The target was the small subunit of nitrite reductase [NAD(P)H] from Pseudomonadota.

Target sequence: MTEWKPICRVDDIPVLGSRRVARPQGLDVAIFRNDSGGVFALLDRCPHKGGPLSQGIVFGTHVACPMHNWTIGLCDGQAAAPDEGCTPKFAVKVEDGVVLLDAQELATVATDLTRPVAGPARRVSVA

Starting nanobody, numbered sequentially along the chain: DVQLQASGGGSVQAGGSLRLSCVASQNLSDFNIMGWYRQVPGSQRERVALIFRQITDYAGSVEGRFTISRDNAKNSIYLQMNNLKPEDSAVYYCRAFDGQWYWGQGTQVTVSS

Computed backbone of the complex, before any changes:
């Protein structure tokens, strides 16, 4: 059973923009709104070097990371070619103008700061 | 002062093709994102196609039929519209982003049955 946590109203999110959701433990979540009525949620961390996706440029179903213009798919958190990597996606639903996130994902995803959370898929380094 | 000039609109029968052009007043390389929106009277402008670097983003209703491209030497972006349908009839607007968004003037596309 999915427990849905109300976060904000859709109208609180700028069109072609985002809203950051701070958590007691874990990295921030970014909620994005495009200009076609779409609402999406990703970890607020670019897979390249951890830049905040919430400061990125939203276009269609993509967001361009502010640091090096990596393009991340809003539907799946995947970097678009030729870039590689991903950032966690959070399940979103909208009811009566209210944005809701999965409470279990909020409690568990990227909440252990001792573990890797997002990054380039091809980077394999312990050094 | 950014100016975007769209052209190439016209009338065509269903199943036909048109190619829209948009010429910018400044170097195309100054824009991160460029693309096309369209508007039917009484509705909001809707996204048709956007391009950022090599990444293209299409509305589902046009994917597979429309292709966005750009030519930096001609300072232009294009929208190749194939297999046109009556529901594609609209005013088409060029749009660009360089840190803020700009709208171009519209060009009318009319597709008849």
């Amino acid at each position: 059973m999915t427990e849905w946590k109300p976060i904000c109203r859709v109208d609180d999110i700028p069109v072609l923009g985002s809203r950051r959701v701070a958590r007691p433990q874990g990295l921030d979540v970014a909620i994005f709104r495009n200009d076609s009525g779409g609402v999406f949620a990703l970890l607020d961390r670019c897979p390249h070097k951890g830049g905040p996706l919430s400061q990125g440029i939203v276009f269609g179903t993509h967001v361009a990371c502010p640091m090096h213009n990596w393009t991340i798919g809003l539907c799946d958190g995947q970097a678009a070619a030729p870039d590689e990597g991903c950032t966690p996606k959070f399940a979103v639903k909208v009811e009566d103008g209210v944005v809701l996130l999965d409470a279990q994902e909020l409690a568990t995803v990227a909440t252990d700061l001792t573990r890797p959370v997002a990054g380039p898929a091809r980077r394999v380094s312990v050094a | 002062d950014v100016q975007l000039q769209a052209s190439g609109g016209g009338s065509v029968q269903a199943g036909g093709s048109l190619r829209l052009s948009c010429v910018a007043s400044q170097n195309l390389s100054d824009f991160n994102i460029m693309g096309w929106y369209r508007q039917v009277p009484g509705s909001q402008r809707e996204r048709v196609a956007l391009i950022f670097r090599q990444i293209t983003d299409y509305a589902g209703s046009v994917e597979g039929r429309f292709t966005i491209s750009r030519d930096n030497a001609k300072n232009s972006i294009y929208l190749q519209m194939n297999n046109l349908k009556p529901e594609d009839s609209a005013v088409y607007y060029c749009r660009a982003f360089d840190g803020q968004w700009y709208w171009g003037q519209g060009t009318q596309v009319t597709v008849s049955s």

All structures and changes in binding described here were predicted, not measured.

The first candidate carried I55S and D57V in the nanobody's CDR2. I55 had rested against the target's T71 and A80, while D57 had touched target F59 and G60 and hydrogen-bonded to T61 and H62. Predicted affinity was far lower than for the starting design, which remained the current lead. The candidate could not be placed reliably on the target, but valine's side chain cannot form hydrogen bonds, and serine offers little nonpolar surface, so either mutation could have hurt.

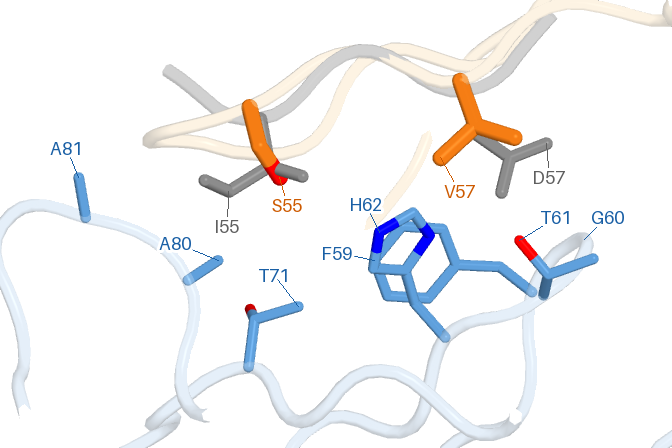
I55S and D57V laid onto the earlier pose near target T61, H62 and T71, with old side chains gray, new ones orange and target residues blue. These views use one predicted model apiece and draw its polar contacts as dashes; the text counts only contacts that most of the models share.

F52G was paired with I55V, also in CDR2. F52 had lain against target F59, A64 and N69, and I55 against T71 and A80. The pair was predicted to impair binding severely, and no dependable binding geometry emerged. Deleting an entire aromatic ring plausibly left a gap in the interface.

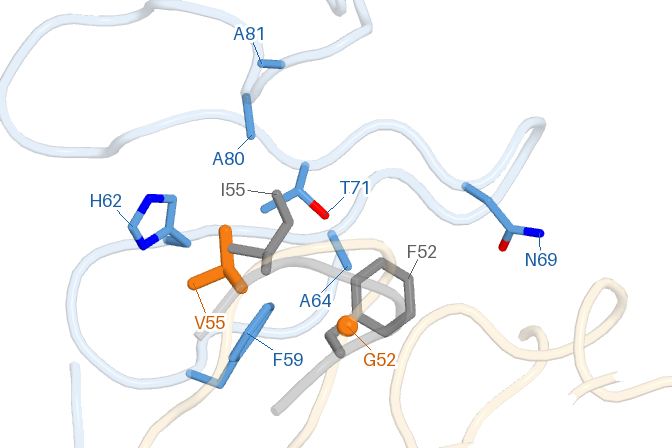
F52G and I55V beside target F59, A64, N69, T71 and A80.

I33Y in CDR1 and F97H in CDR3 changed two residues that touched target I57, with I33 also reaching F59. This was computed to be strongly unfavorable. The new contacts were uncertain, though tyrosine may have crowded the hydrophobic patch, or histidine may have been too polar for it.

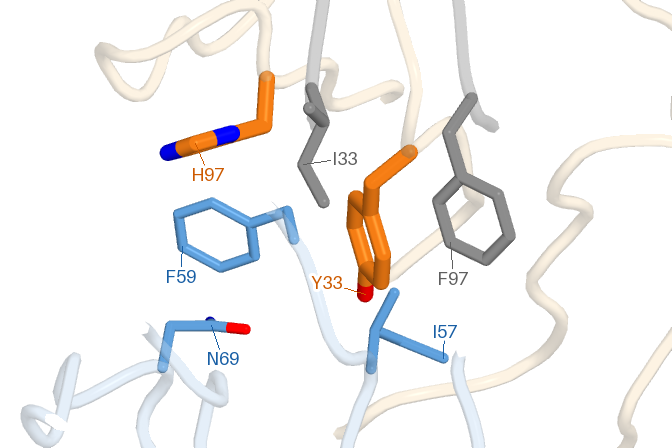
I33Y and F97H with target I57, F59 and N69.

F97V and W101Y shrank the CDR3 side chains that met target I57 and L16, respectively. Predicted affinity decreased sharply, and the nanobody's placement became unclear. Smaller side chains might have covered these nonpolar target residues less well.

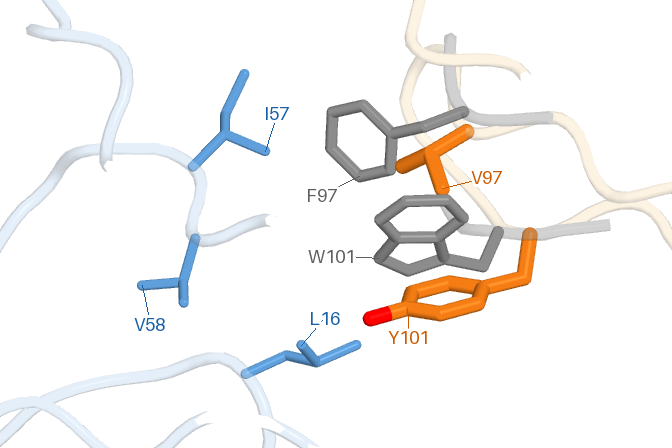
F97V and W101Y overlaid on the earlier pose, near target L16, I57 and V58.

Another CDR3 candidate combined R95Y with F97W. R95 had formed a salt bridge with target D35, and F97 had leaned on target I57. The combination was predicted to be highly damaging. There was no trustworthy complex to inspect, but neutral tyrosine could not have preserved the charge pairing, and the larger tryptophan may have added to the cost.

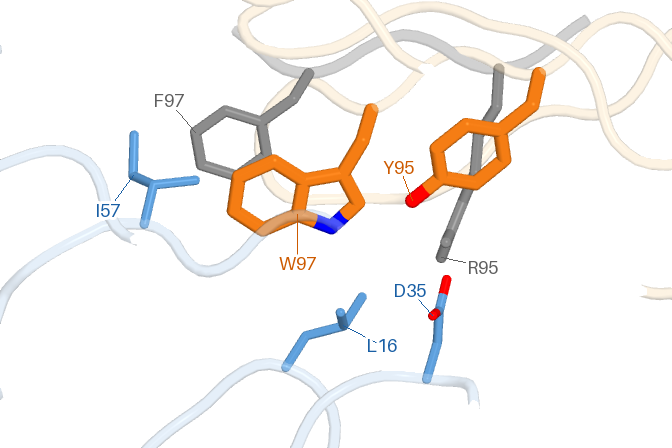
R95Y and F97W with target L16, D35 and I57.

F52L and R95K kept the general chemistry of two contacts: a hydrophobic residue facing target F59, A64 and N69, and a positive charge facing target D35. Predicted affinity was much lower, with no convincing bound arrangement. Shape may have mattered, since leucine lacks a flat ring and lysine lacks arginine's broad, forked tip, but the two effects could not be separated.

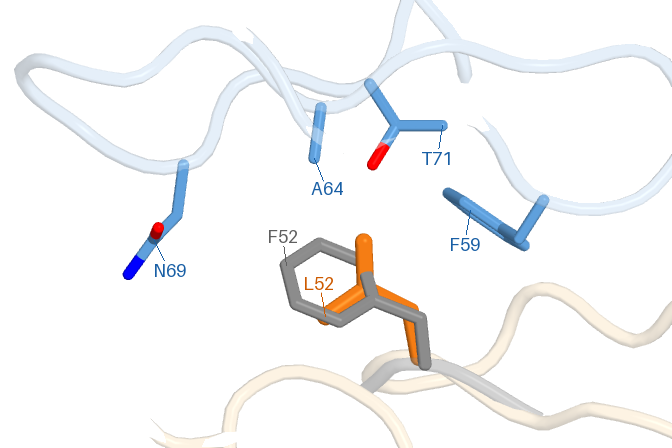
F52L among target F59, A64, N69 and T71.

Next came L50Y and D57N in CDR2. Both original residues touched target F59, and D57 also hydrogen-bonded to target H62 and to both the backbone and side chain of T61. The mutations were computed to be very unfavorable and left the interface unresolved. Tyrosine may have been too bulky, while asparagine loses aspartate's charge and trades a hydrogen-bond acceptor for a donor.

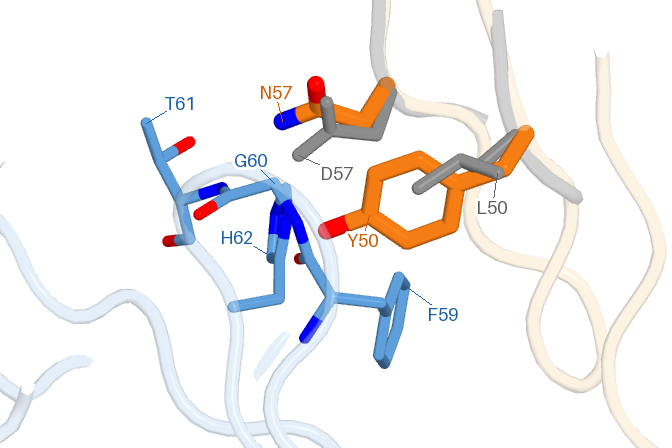
L50Y and D57N placed on the earlier pose beside target F59, G60, T61 and H62.

I55F put a ring at the CDR2 position facing target T71 and A80, while F97L removed one from the CDR3 position facing target I57. Together they were predicted to impair binding greatly. No reliable contacts could be read, so a poor fit at either site was only a possible explanation.

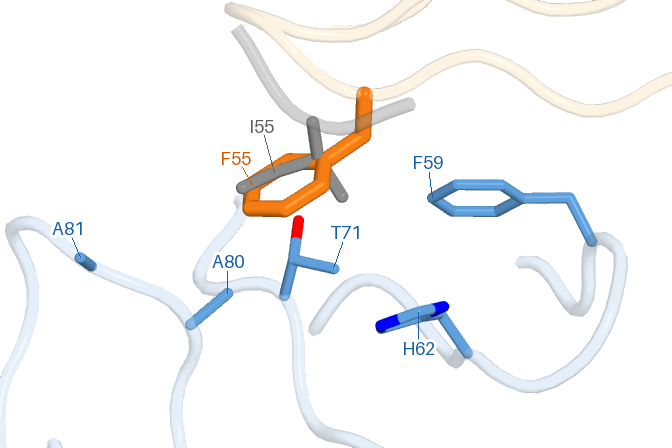
I55F near target H62, T71, A80 and A81.

R53V changed a single CDR2 residue, whose long side chain had rested on target N69. Predicted affinity decreased. Valine made no lasting contact with the target, probably for lack of reach. The nanobody's N32 picked up a contact with target I57, which apparently did not compensate.

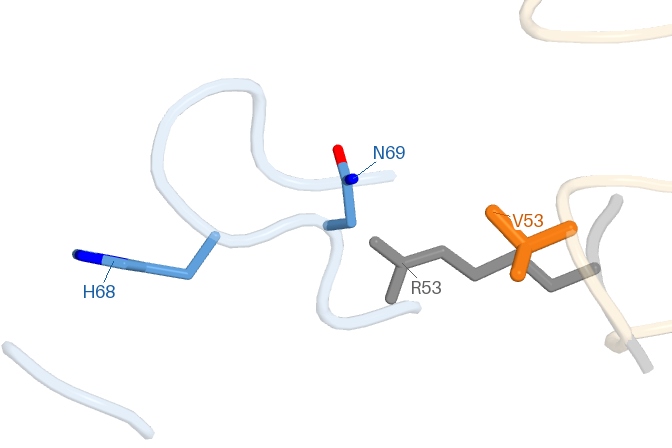
R53V beside target H68 and N69.

R53N replaced the same arginine, next to target N69, with a small polar residue. This was computed to be unfavorable as well. Asparagine also failed to stay in touch with the target. Since a polar and a nonpolar replacement behaved alike, arginine's length, or perhaps its charge, seemed to be what counted.

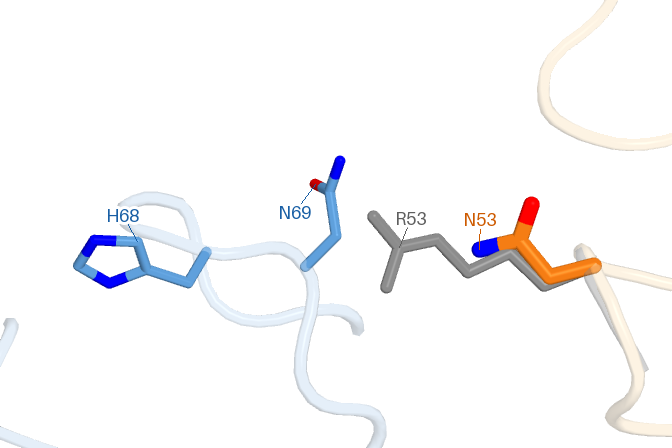
R53N beside target H68 and N69.

F97W, now on its own, enlarged the CDR3 ring that sat against target I57. Predicted affinity was lower than for the current lead. Tryptophan still touched I57, so the contacts did not explain the loss. The penalty was smaller than when R95Y accompanied it, suggesting that replacing R95 had carried its own cost.

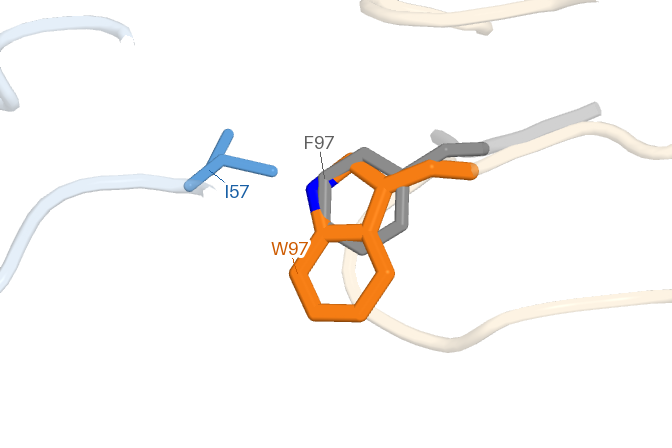
F97W next to target I57.

D57L placed a nonpolar side chain of similar size where the CDR2 aspartate had hydrogen-bonded to target T61 and H62. The mutation was predicted to be severely damaging, and the binding mode became uncertain. With nothing else changed, this was the clearest sign that this target loop needed a polar partner.

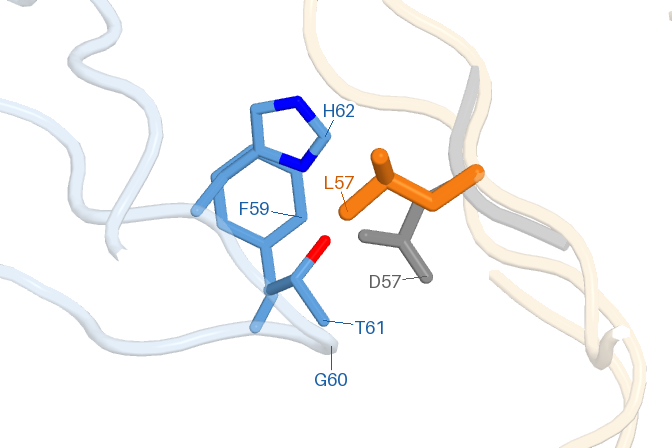
D57L superimposed on the earlier pose, with target F59, G60, T61 and H62.

R53L and D57Y removed two CDR2 charges, one beside target N69 and the other at target T61 and H62. Predicted affinity decreased steeply, and no credible placement was found. The result fit the earlier losses at both positions: leucine is shorter than arginine, and tyrosine was unlikely to reproduce aspartate's compact hydrogen bonding.

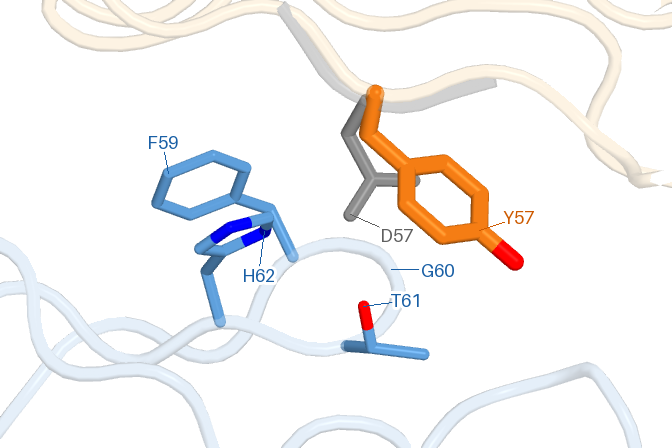
D57Y laid onto the earlier pose near target F59, G60, T61 and H62.

I55M exchanged the branched CDR2 residue against target T71 and A80 for a longer, flexible one. It was computed to be strongly unfavorable, so the starting design was still the current lead. Methionine's contacts could not be established, but the result suggested that hydrophobicity alone was not enough at this site.

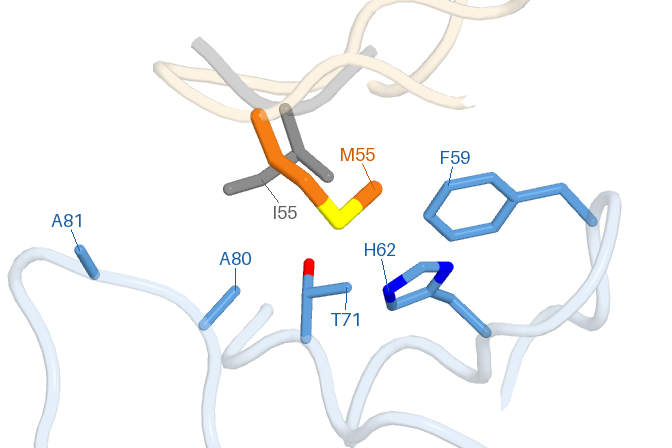
I55M near target H62, T71, A80 and A81.

M34V in CDR1 came together with I55V in CDR2. M34 had made no consistent target contact, whereas I55 had touched target T71 and A80. The pair was predicted to improve binding, and this candidate became the current lead.

V55 kept both contacts and V34 still did not engage the target, so the contacts gave no clear reason for the gain. Valine retains isoleucine's branching near the backbone in a smaller side chain, which may have suited the site, while M34V could have acted through the nanobody's internal packing. Neither was tried alone, so neither could take the credit. The result did point to F52G as the likelier problem in the earlier pairing with I55V.

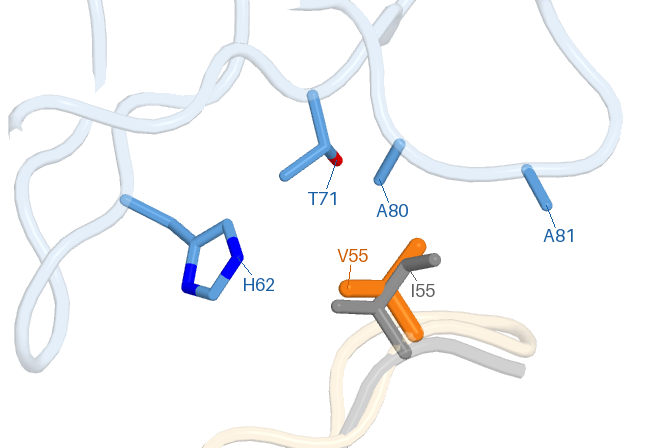
I55V with target H62, T71, A80 and A81.

On that background, I33V shortened a CDR1 residue that touched target F59 in the current lead. Predicted affinity increased, and the mutation was kept. V33 stayed against F59, and the nanobody's neighboring N32 gained a contact with target I57. The smaller side chain may have let the loop settle closer, although the same N32 contact had appeared with R53V without a net benefit.

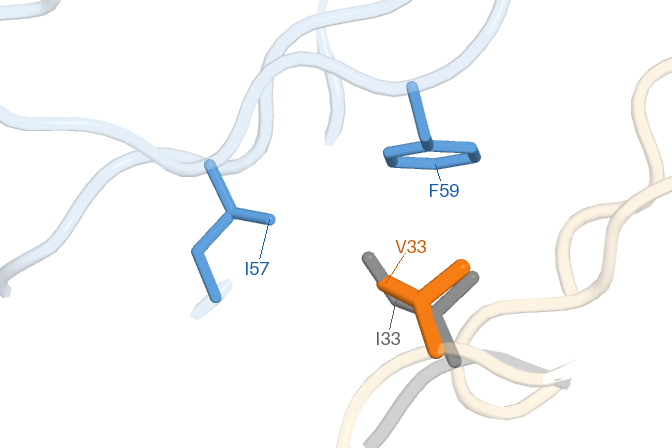
I33V beside target I57 and F59.

The best design overall therefore carried I33V, M34V and I55V. Its predicted affinity was far higher than that of the starting nanobody, and its interface was modelled with moderate confidence.

Final sequence: DVQLQASGGGSVQAGGSLRLSCVASQNLSDFNVVGWYRQVPGSQRERVALIFRQVTDYAGSVEGRFTISRDNAKNSIYLQMNNLKPEDSAVYYCRAFDGQWYWGQGTQVTVSS

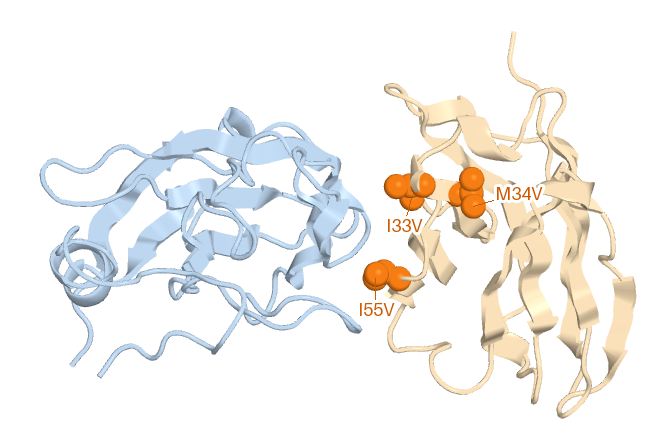
The whole final complex, with the target pale blue, the nanobody pale orange and side chains that differ from the start as orange spheres.

For this target, the predictions favored closely fitted hydrophobic contacts flanked by polar anchors. The nanobody's V33, L50 and F52 gathered around target F59, N32 and F97 met target I57, and W101 covered target L16. Small branched side chains were favored at nanobody position 33 and, in combination, at 34 and 55. Phenylalanine was preferred over tryptophan at 97, while the case for keeping L50, F52 and W101 rested on paired mutations only.

Among the polar residues, the predictions favored aspartate at 57 for target T61 and H62, a long arginine at 53 for target N69 and, less directly, arginine at 95 for target D35. Nanobody Y37, R47 and Q54 also contacted target D35, G60 and P82, respectively, but were never varied. The changes to avoid were removing the hydrogen bonds at 57, shortening 53, enlarging 97 and lengthening 55, and probably also stripping the ring from 52 or the charge from 95.